Q: The target is a DinB-like domain-containing protein from Bacteroidota: MIPETELSKLKFPIGPFVSPSDLSTAELDALVKTIEEAPSKYRELAKRLSPSDLAKTYREGSWNVHQLYNHVADIQLVHYFRMKKAITENDYKEITLINIDAWAHTRDNMNSPIDDSLLMFEGIAKRFAFLIRSLTPEQLELSYYHPFRKITLNQKQAIAMAAWHVKHHYAHLLIATGLEE

The starting nanobody, numbered sequentially along its chain, is: QVQLVESGGGSVQAGGSLRLSCAASGSFSKLYKFGWFRQAPGKEREGVAALFRGVGVAYYADSVKGRFTVSLDNAKNTVYLQMNSLKPEDTALYYCAAASGGYEEGPAWDGFDYWGQGTQVTVSA

Structure prediction before any mutation:
């Protein structure tokens, strides 16, 4: 059996998300570049996978590589969607929770070609990075409540969460496959 | 609140079959994942089968693959475990479980919020 500390490192290989209290212009720019560049990193890793790698997991009972690729594309779309609502709708104060575990187990998440999700992820990352760079300082401070995490996030903090998420699951992919960057 | 009540346990000889039922009452519509677990004397409880509602995806422990089938009847708010080709090693107290939240990744065997009291299955040689 794996010790509890090692199980935690498998679940959170780069640590859990910690909402930053504030972000400098340089820090925000680095997060936007992370979001923008993530699909290329995911695609380059995908080129190194055999078909049998898609069934691999990063810990016993976790989502497999196939589900992870499709999940990351879905959630980046959700982050993009939430930001659009936050800046266009004054009454968007609380997000609707997504049952991400159920989403990961839909037949399309489990079975559709990961190349389709990579195409989607690439398109979303471009639009999301463009949207983020277009935000005014006032828009970056607009906030919503995440009822599962029980935290309020302004758009800077939401950007940090989106950047953390793509890095978080990229680490899961490396663990599952045993590959190195 | 959700309450889960198992039935259908009993004694059977090796090679036989049993069908367990798990009747759910309360807010059945909020449940997205169902599971069957078992605990033999002196052993830890282990996952046997799990089913994701609506999409029909099921997971099975290696020891039961090909012999057990989990299914759901939404009209009756009931989860079933069909157990075929039973072996003495399948002797255990069998529990039904369900989950209502999926806001973070949950391994197939984790994240269950509601548990039944269990039903005994005994398989004699």
């Amino acid at each position: 059996m794996i010790p509890e500390t090692e199980l935690s490192k498998l679940k959170f290989p780069i640590g859990p998300f910690v909402s930053p209290s504030d972000l400098s212009t340089a820090e925000l720019d680095a997060l936007v570049k992370t979001i923008e560049e993530a699909p290329s990193k995911y695609r380059e890793l995908a080129k190194r996978l055999s078909p049998s790698d898609l069934a691999k997991t990063y810990r016993e009972g976790s989502w497999n590589v196939h589900q992870l690729y499709n999940h990351v594309a879905d959630i980046q779309l959700v982050h993009y969607f939430r930001m659009k609502k936050a800046i266009t709708e004054n009454d968007y104060k609380e997000i609707t929770l997504i049952n991400i575990d159920a989403w990961a187990h839909t037949r399309d998440n489990m079975n559709s070609p990961i190349d389709d999700s990579l195409l989607m992820f690439e398109g979303i990352a471009k639009r999301f990075a463009f949207l983020i760079r277009s935000l005014t300082p006032e828009q970056l401070e607009l906030s919503y409540y995440h009822p599962f995490r029980k935290i309020t996030l302004n758009q800077k903090q939401a950007i940090a969460m989106a950047a953390w998420h793509v890095k978080h699951h990229y680490a899961h992919l490396l663990i599952a496959t045993g590959l190195e960057e | 609140q959700v309450q889960l009540v198992e039935s259908g346990g009993g004694s059977v000889q090796a090679g036989g079959s049993l069908r367990l039922s798990c009747a759910a009452s309360g807010s059945f519509s909020k449940l997205y994942k169902f599971g069957w677990f078992r605990q033999a004397p002196g052993k830890e409880r282990e996952g046997v089968a799990a089913l994701f509602r609506g999409v029909g995806v099921a997971y099975y422990a290696d020891s039961v693959k090909g012999r057990f089938t989990v299914s759901l009847d939404n009209a009756k708010n009931t989860v079933y475990l069909q157990m075929n080709s039973l072996k003495p090693e399948d002797t255990a107290l069998y529990y039904c479980a369900a989950a209502s939240g999926g806001y973070e990744e949950g391994p197939a065997w984790d994240g269950f919020d509601y548990w039944g009291q269990g039903t005994q299955v005994t398989v004699s040689a």

A: All structures and outcomes here come from computation, with nothing measured.

Q: In the first round, is p.Glu105Val in the binder's CDR3 predicted to weaken binding?

A: No, predicted binding looks unaffected. Glutamate hydrogen-bonds to the target's Tyr58 and the backbone of Trp63, and rests against both residues. Valine keeps only the packing on Trp63, so those hydrogen bonds seem dispensable. The starting design remains the incumbent, the best so far.

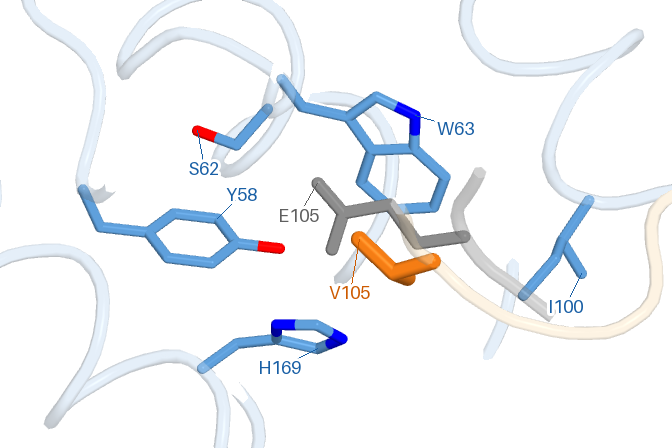
The p.Glu105Val site, with the old side chain gray, the new one orange, and target residues including Tyr58 and Trp63 blue. Here and below, any dashes link polar atoms that lie close in one sampled model; the text follows the consensus of the predictions, so the two can differ.

Q: Is it true that p.Tyr103Asp, also in CDR3, would leave predicted binding unaffected?

A: Yes, essentially unaffected. Tyrosine lies against the target's Leu97, Ile98, Asn99 and Phe148, while aspartate touches His146 and Phe148. The binder's Gly102 also loses its backbone hydrogen bond to target Asp101. The contacts don't explain why these losses cost so little. Tyr103 stays.

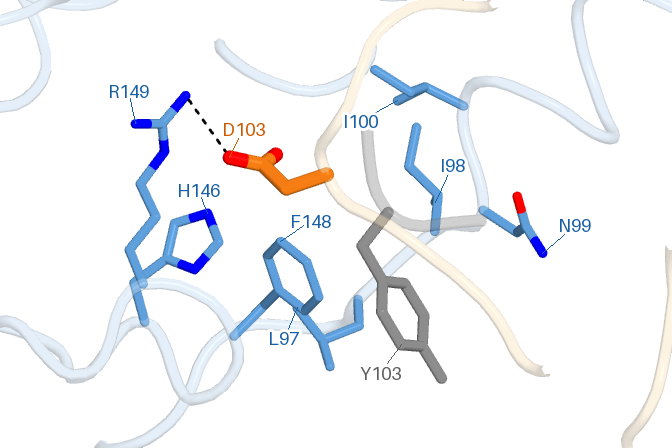
Close-up of p.Tyr103Asp with target Leu97, Ile98, Asn99, His146 and Phe148.

Q: Tell me whether the neighboring p.Gly102Asp variant gains or loses predicted affinity.

A: It loses predicted affinity. Glycine lets CDR3 form backbone-to-backbone hydrogen bonds with the target's Ile100 and Asp101. With aspartate, no reliable pose emerges. A side chain probably obstructs that close approach, and a negative charge near Asp101 may add repulsion. Gly102 stays.

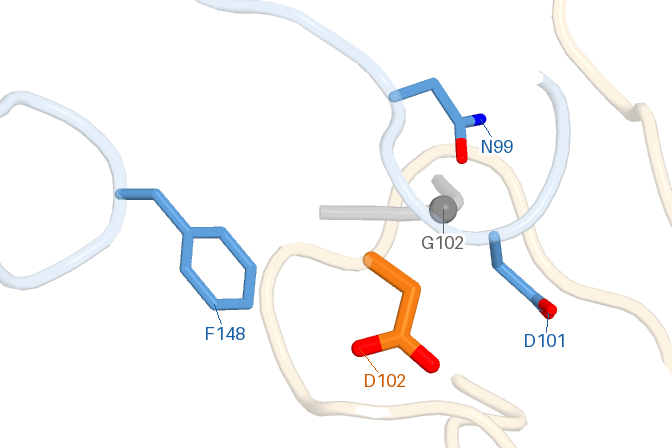
Close-up of p.Gly102Asp with target Asn99, Asp101 and Phe148.

Q: For modelled binding, is p.Gly56Gln in CDR2 an upgrade or a downgrade?

A: Neither; a sideways move in the predictions. Neither glycine nor glutamine makes a lasting contact with the target, so the added amide apparently has nothing to contribute. The incumbent is unchanged.

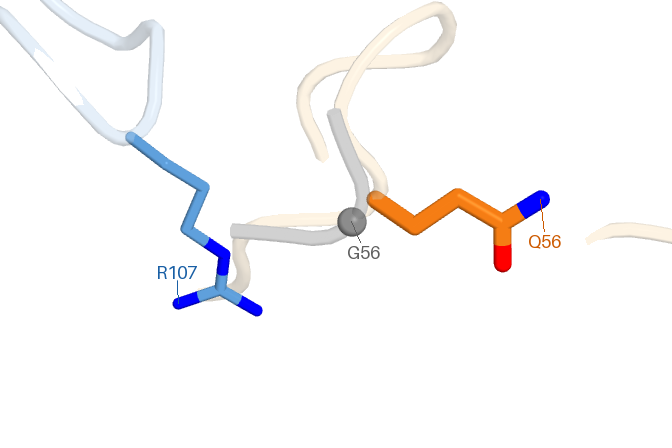
Close-up of p.Gly56Gln with target Arg107.

Q: Does p.Tyr32Asn in CDR1 weaken computed binding?

A: Yes, computed binding weakens. Tyrosine sits against the target's Asn99, Asp101 and Ala102 and hydrogen-bonds to Asp101. The asparagine variant cannot be placed with confidence. Asparagine can donate a hydrogen bond, but it probably lacks the reach and broad surface of the ring. Tyr32 stays.

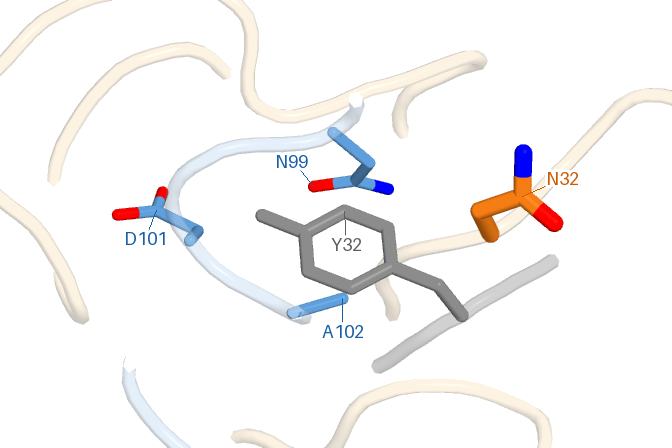
Close-up of p.Tyr32Asn with target Asn99, Asp101 and Ala102.

Q: Would p.Phe52Thr in CDR2 leave predicted binding as it is?

A: No, predicted binding would drop sharply. Phenylalanine packs against His105 on a target helix, and with threonine the binding pose becomes uncertain. A short, branched side chain presumably cannot replace an aromatic ring against the histidine. The mutation is dropped.

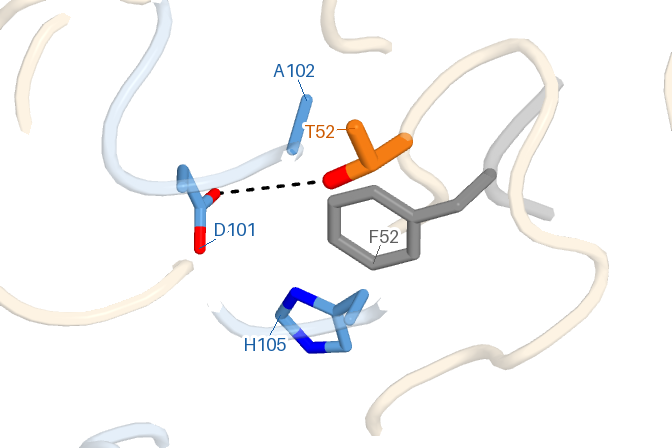
Close-up of p.Phe52Thr with target Asp101, Ala102 and His105.

Q: Back in CDR1, does the p.Tyr32Ser variant gain or lose modelled affinity?

A: It loses a great deal of modelled affinity. Tyrosine's contacts with target Asn99, Asp101 and Ala102 give way to no dependable pose. Serine keeps a hydroxyl, but holds it close to the backbone, likely too far away to take over the bond to Asp101. The incumbent stands.

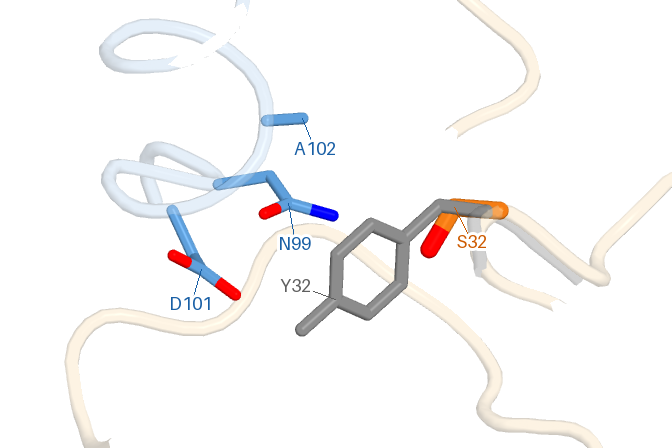
The p.Tyr32Ser variant laid onto the earlier design's pose, with target Asn99, Asp101 and Ala102.

Q: Is p.Tyr32Thr a predicted upgrade or downgrade?

A: A large predicted downgrade, again without a trustworthy pose. Threonine's extra methyl group seems no substitute for the ring spanning target Asn99, Asp101 and Ala102. Three small polar replacements now suggest that polarity alone is not enough here, and Tyr32 is retained.

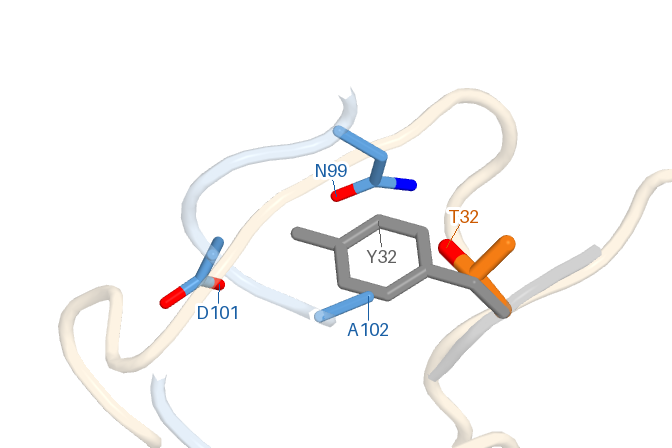
The p.Tyr32Thr variant laid onto the earlier design's pose, with target Asn99, Asp101 and Ala102.

Q: Is p.Phe52Tyr in CDR2 expected to weaken binding?

A: No, it is expected to strengthen it. Phenylalanine touches only the target's His105. Tyrosine keeps that contact and also packs against Asp101 and hydrogen-bonds to it. The gain plausibly comes from offering the carboxylate a hydroxyl donor without giving up the ring. This variant becomes the incumbent.

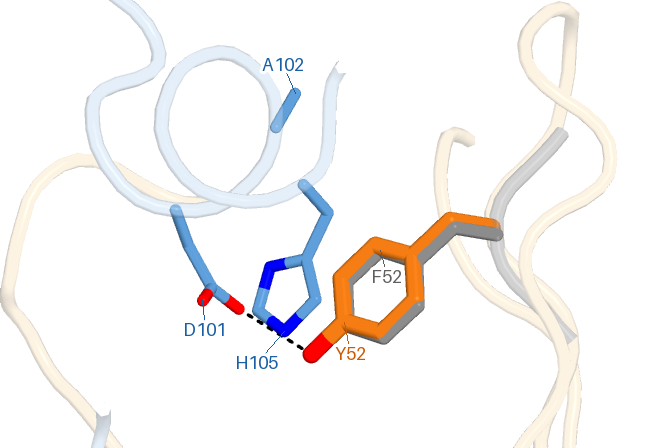
Close-up of p.Phe52Tyr with target Asp101, Ala102 and His105.

Q: On that new incumbent, is it true that p.Tyr52Lys would leave computed binding unaffected?

A: No, computed binding would drop. Lysine forms a salt bridge with target Asp101 but lets go of His105. The binder's Lys33 loses its own bridge to Asp101, Val57 loses target Met110, and Tyr59 no longer packs on His105. New contacts from the binder's Tyr32 and Val55 to Ala102, and from its Gly101 to Asn99, do not compensate. Lysine seems to trade one salt bridge for another while sacrificing the ring, so Tyr52 stays.

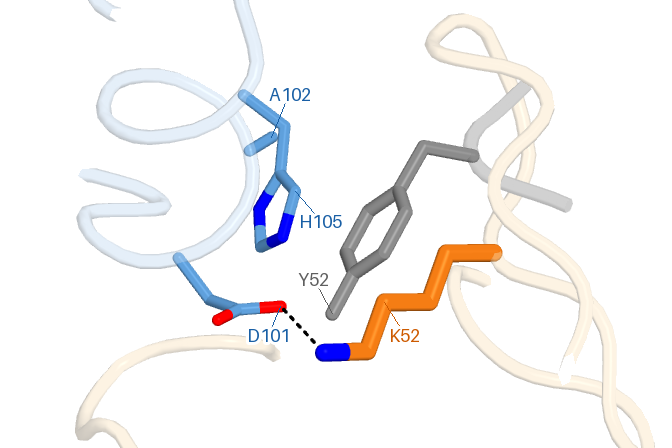
Close-up of p.Tyr52Lys with target Asp101, Ala102 and His105.

Q: Tell me whether p.Val55Thr in CDR2 gains or loses predicted affinity.

A: It gains predicted affinity. Valine rests on the target's Thr106, and its backbone hydrogen-bonds to Arg107. Threonine keeps both, adds packing on Arg107, and hydrogen-bonds to the backbone of target His105. Being nearly the same shape as valine, it likely preserves the fit while its hydroxyl satisfies an exposed backbone group. Thr55 joins Tyr52 in the incumbent.

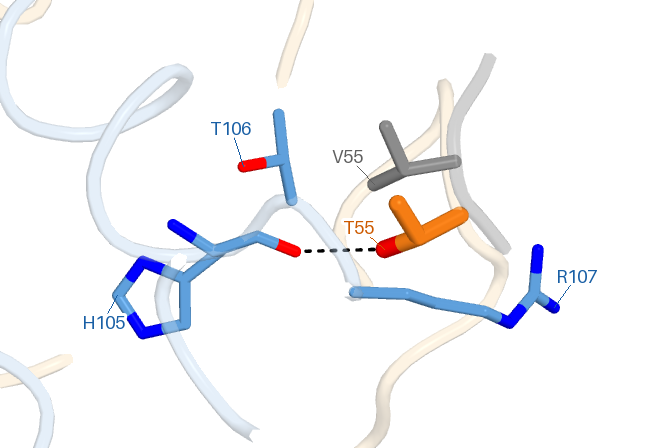
Close-up of p.Val55Thr with target His105, Thr106 and Arg107.

Q: For modelled binding, is p.Gly102Leu in CDR3 an upgrade or a downgrade?

A: A downgrade in the model. In this incumbent, the glycine backbone hydrogen-bonds to target Asn99, Ile100 and Asp101. Leucine swaps all of that for a contact with Leu97, and the binder's Tyr103 comes away from target Ile98 and Asn99. Since both a charged and a hydrophobic residue do worse, lack of room is the likely problem. Gly102 stays.

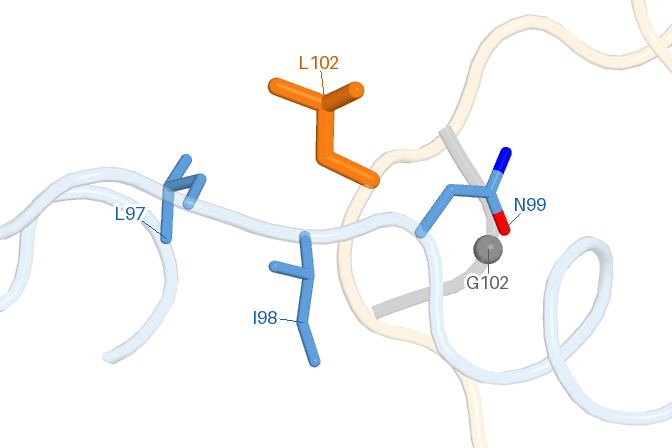
Close-up of p.Gly102Leu, with the old binder laid onto the new pose, beside target Leu97, Ile98 and Asn99.

Q: Does p.Tyr103Leu weaken predicted binding?

A: Yes, predicted binding falls. Leucine keeps the target's Leu97 and Phe148 but loses Ile98 and Asn99. Elsewhere, the binder's Thr55 stops packing on Arg107 and its Gly102 loses the bond to Asn99. Its Gly106 gains a bond to Trp63, and its Asp110 replaces Glu104 in a salt bridge with target Lys11. Aspartate was tolerated at position 103 in the starting design, so losing the ring is not a sufficient explanation, and the cause remains unclear. Tyr103 stays.

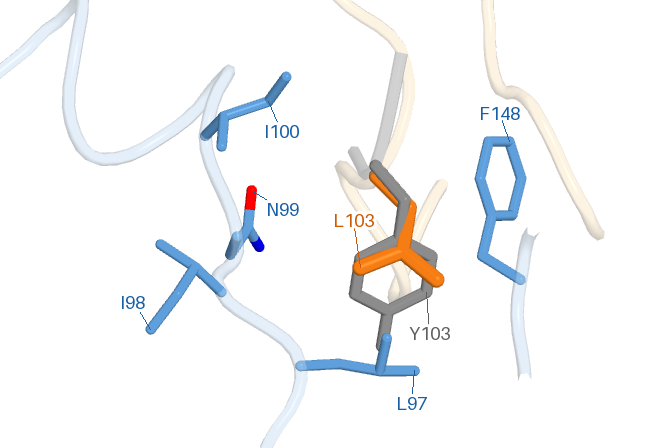
Close-up of p.Tyr103Leu with target Leu97, Ile98, Asn99 and Phe148.

Q: Would p.Ala108Val in CDR3 leave expected binding unaffected?

A: Yes, expected binding is essentially the same. Both residues make a backbone-to-backbone hydrogen bond with the target's Gly61, which probably explains why the side chain matters little. The binder's Tyr52 picks up a hydrogen bond to target His105, without evident benefit. Ala108 is kept.

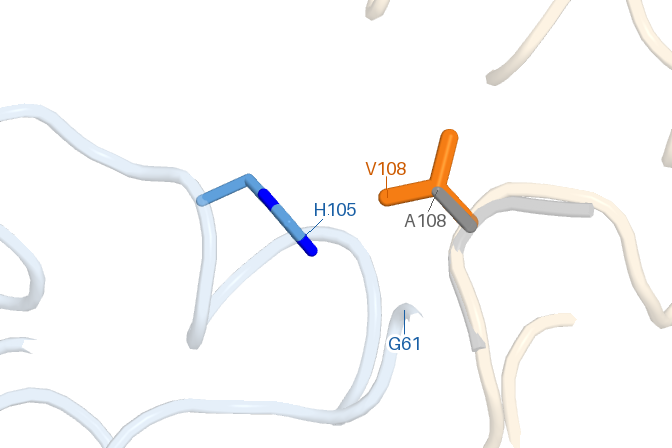
Close-up of p.Ala108Val with target Gly61 and His105.

Q: Next door, does the p.Pro107Gly variant gain or lose computed affinity?

A: It gains computed affinity. Proline packs against Arg59 and Gly61 in a target loop, whereas glycine only grazes those two, Ser62 and Asp101. The binder's Glu104 also loses its salt bridge to target Lys11. These changes don't account for the gain, though removing proline's rigid ring may let CDR3 settle more comfortably along the loop. Gly107 enters the incumbent alongside Tyr52 and Thr55.

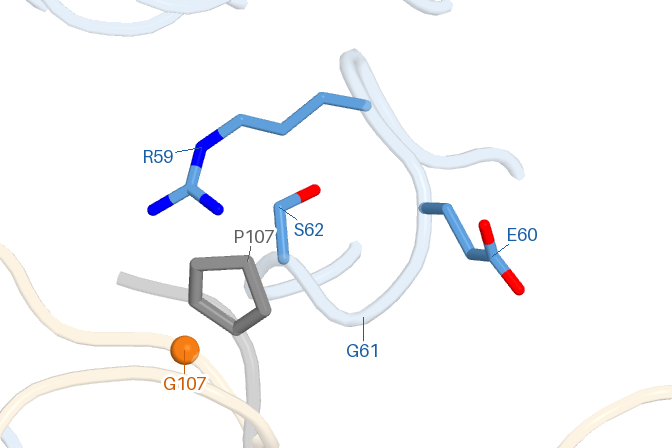
Close-up of p.Pro107Gly with target Arg59, Glu60, Gly61 and Ser62.

Q: Is p.Thr55Gln in CDR2 an upgrade or a downgrade for predicted binding?

A: Neither; the prediction is about level. Glutamine keeps the packing on target Thr106 and Arg107 and the bond from its own backbone to Arg107. Its side chain hydrogen-bonds to the backbone of Arg107 instead of His105, while the binder's Gly102 loses its bond to target Asn99. Either polar side chain seems able to find a backbone partner here. Thr55 stays.

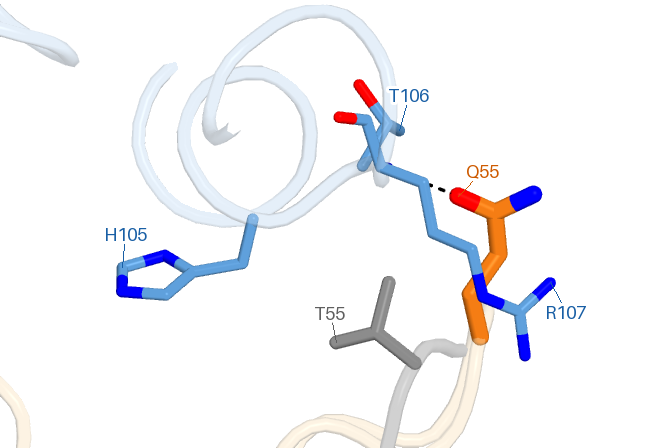
Close-up of p.Thr55Gln with target His105, Thr106 and Arg107.

Q: Is p.Lys33His in CDR1 predicted to weaken binding?

A: Yes, it is predicted to. Lysine forms a salt bridge with the target's Asp101, which histidine, shorter and mostly uncharged, hardly reaches. The binder's Thr55 also loses its backbone bond to Arg107, although its Asp110 gains a salt bridge to target Lys11. The missing charge pair at Asp101 is the likeliest cause, and Lys33 stays.

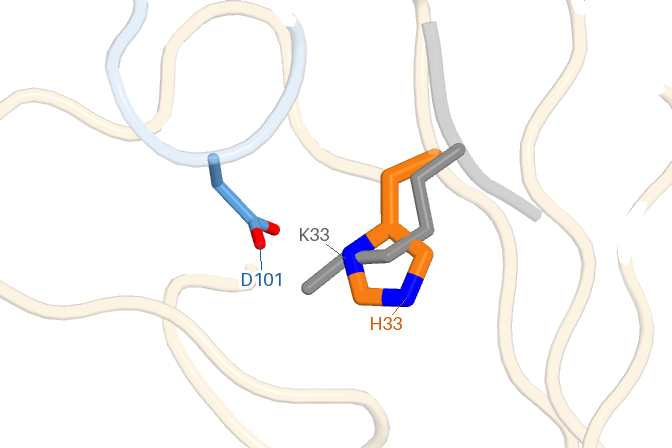
Close-up of p.Lys33His with target Asp101.

Q: Which design comes out best overall?

A: The incumbent carrying p.Phe52Tyr, p.Val55Thr and p.Pro107Gly. It has a confidently modelled interface and is predicted to bind far better than the start. Its sequence is: QVQLVESGGGSVQAGGSLRLSCAASGSFSKLYKFGWFRQAPGKEREGVAALYRGTGVAYYADSVKGRFTVSLDNAKNTVYLQMNSLKPEDTALYYCAAASGGYEEGGAWDGFDYWGQGTQVTVSA

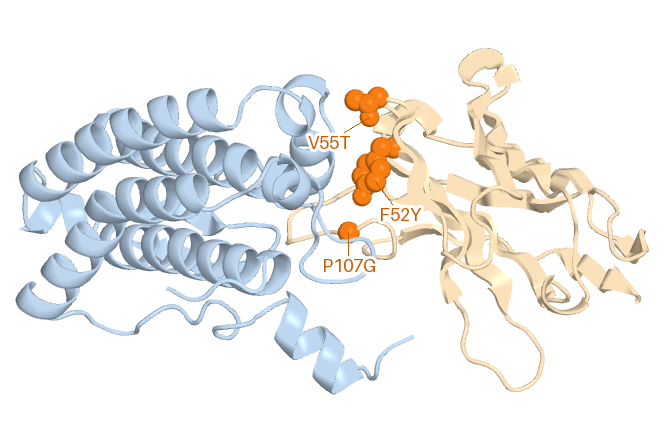
The whole final complex, with the target pale blue, the binder pale orange, and side chains that differ from the start as orange spheres.

Q: What does this target want from a binder?

A: The predictions favor surrounding the target's Asp101 with long side chains that donate hydrogen bonds or carry positive charge: the binder's Tyr32, Lys33 and Tyr52. Position 52 does best with a ring that also covers target His105. Position 55 suits a polar residue, threonine or glutamine, that can bond to the target backbone near His105 and Arg107.

In CDR3, the predictions favor glycine at 102, whose backbone pairs with target residues 99 to 101, and glycine over proline at 107. In the final model, the binder's Gly106, Ala108 and Asp110 hold the target loop at Arg59 and Gly61. Binder positions 56, 105 and 108 each tolerate the one replacement tried, while 103 accepts aspartate but not leucine.

The changes to avoid, on these predictions, are small polar residues at 32, loss of the ring at 52, histidine in place of Lys33, and added bulk at 102.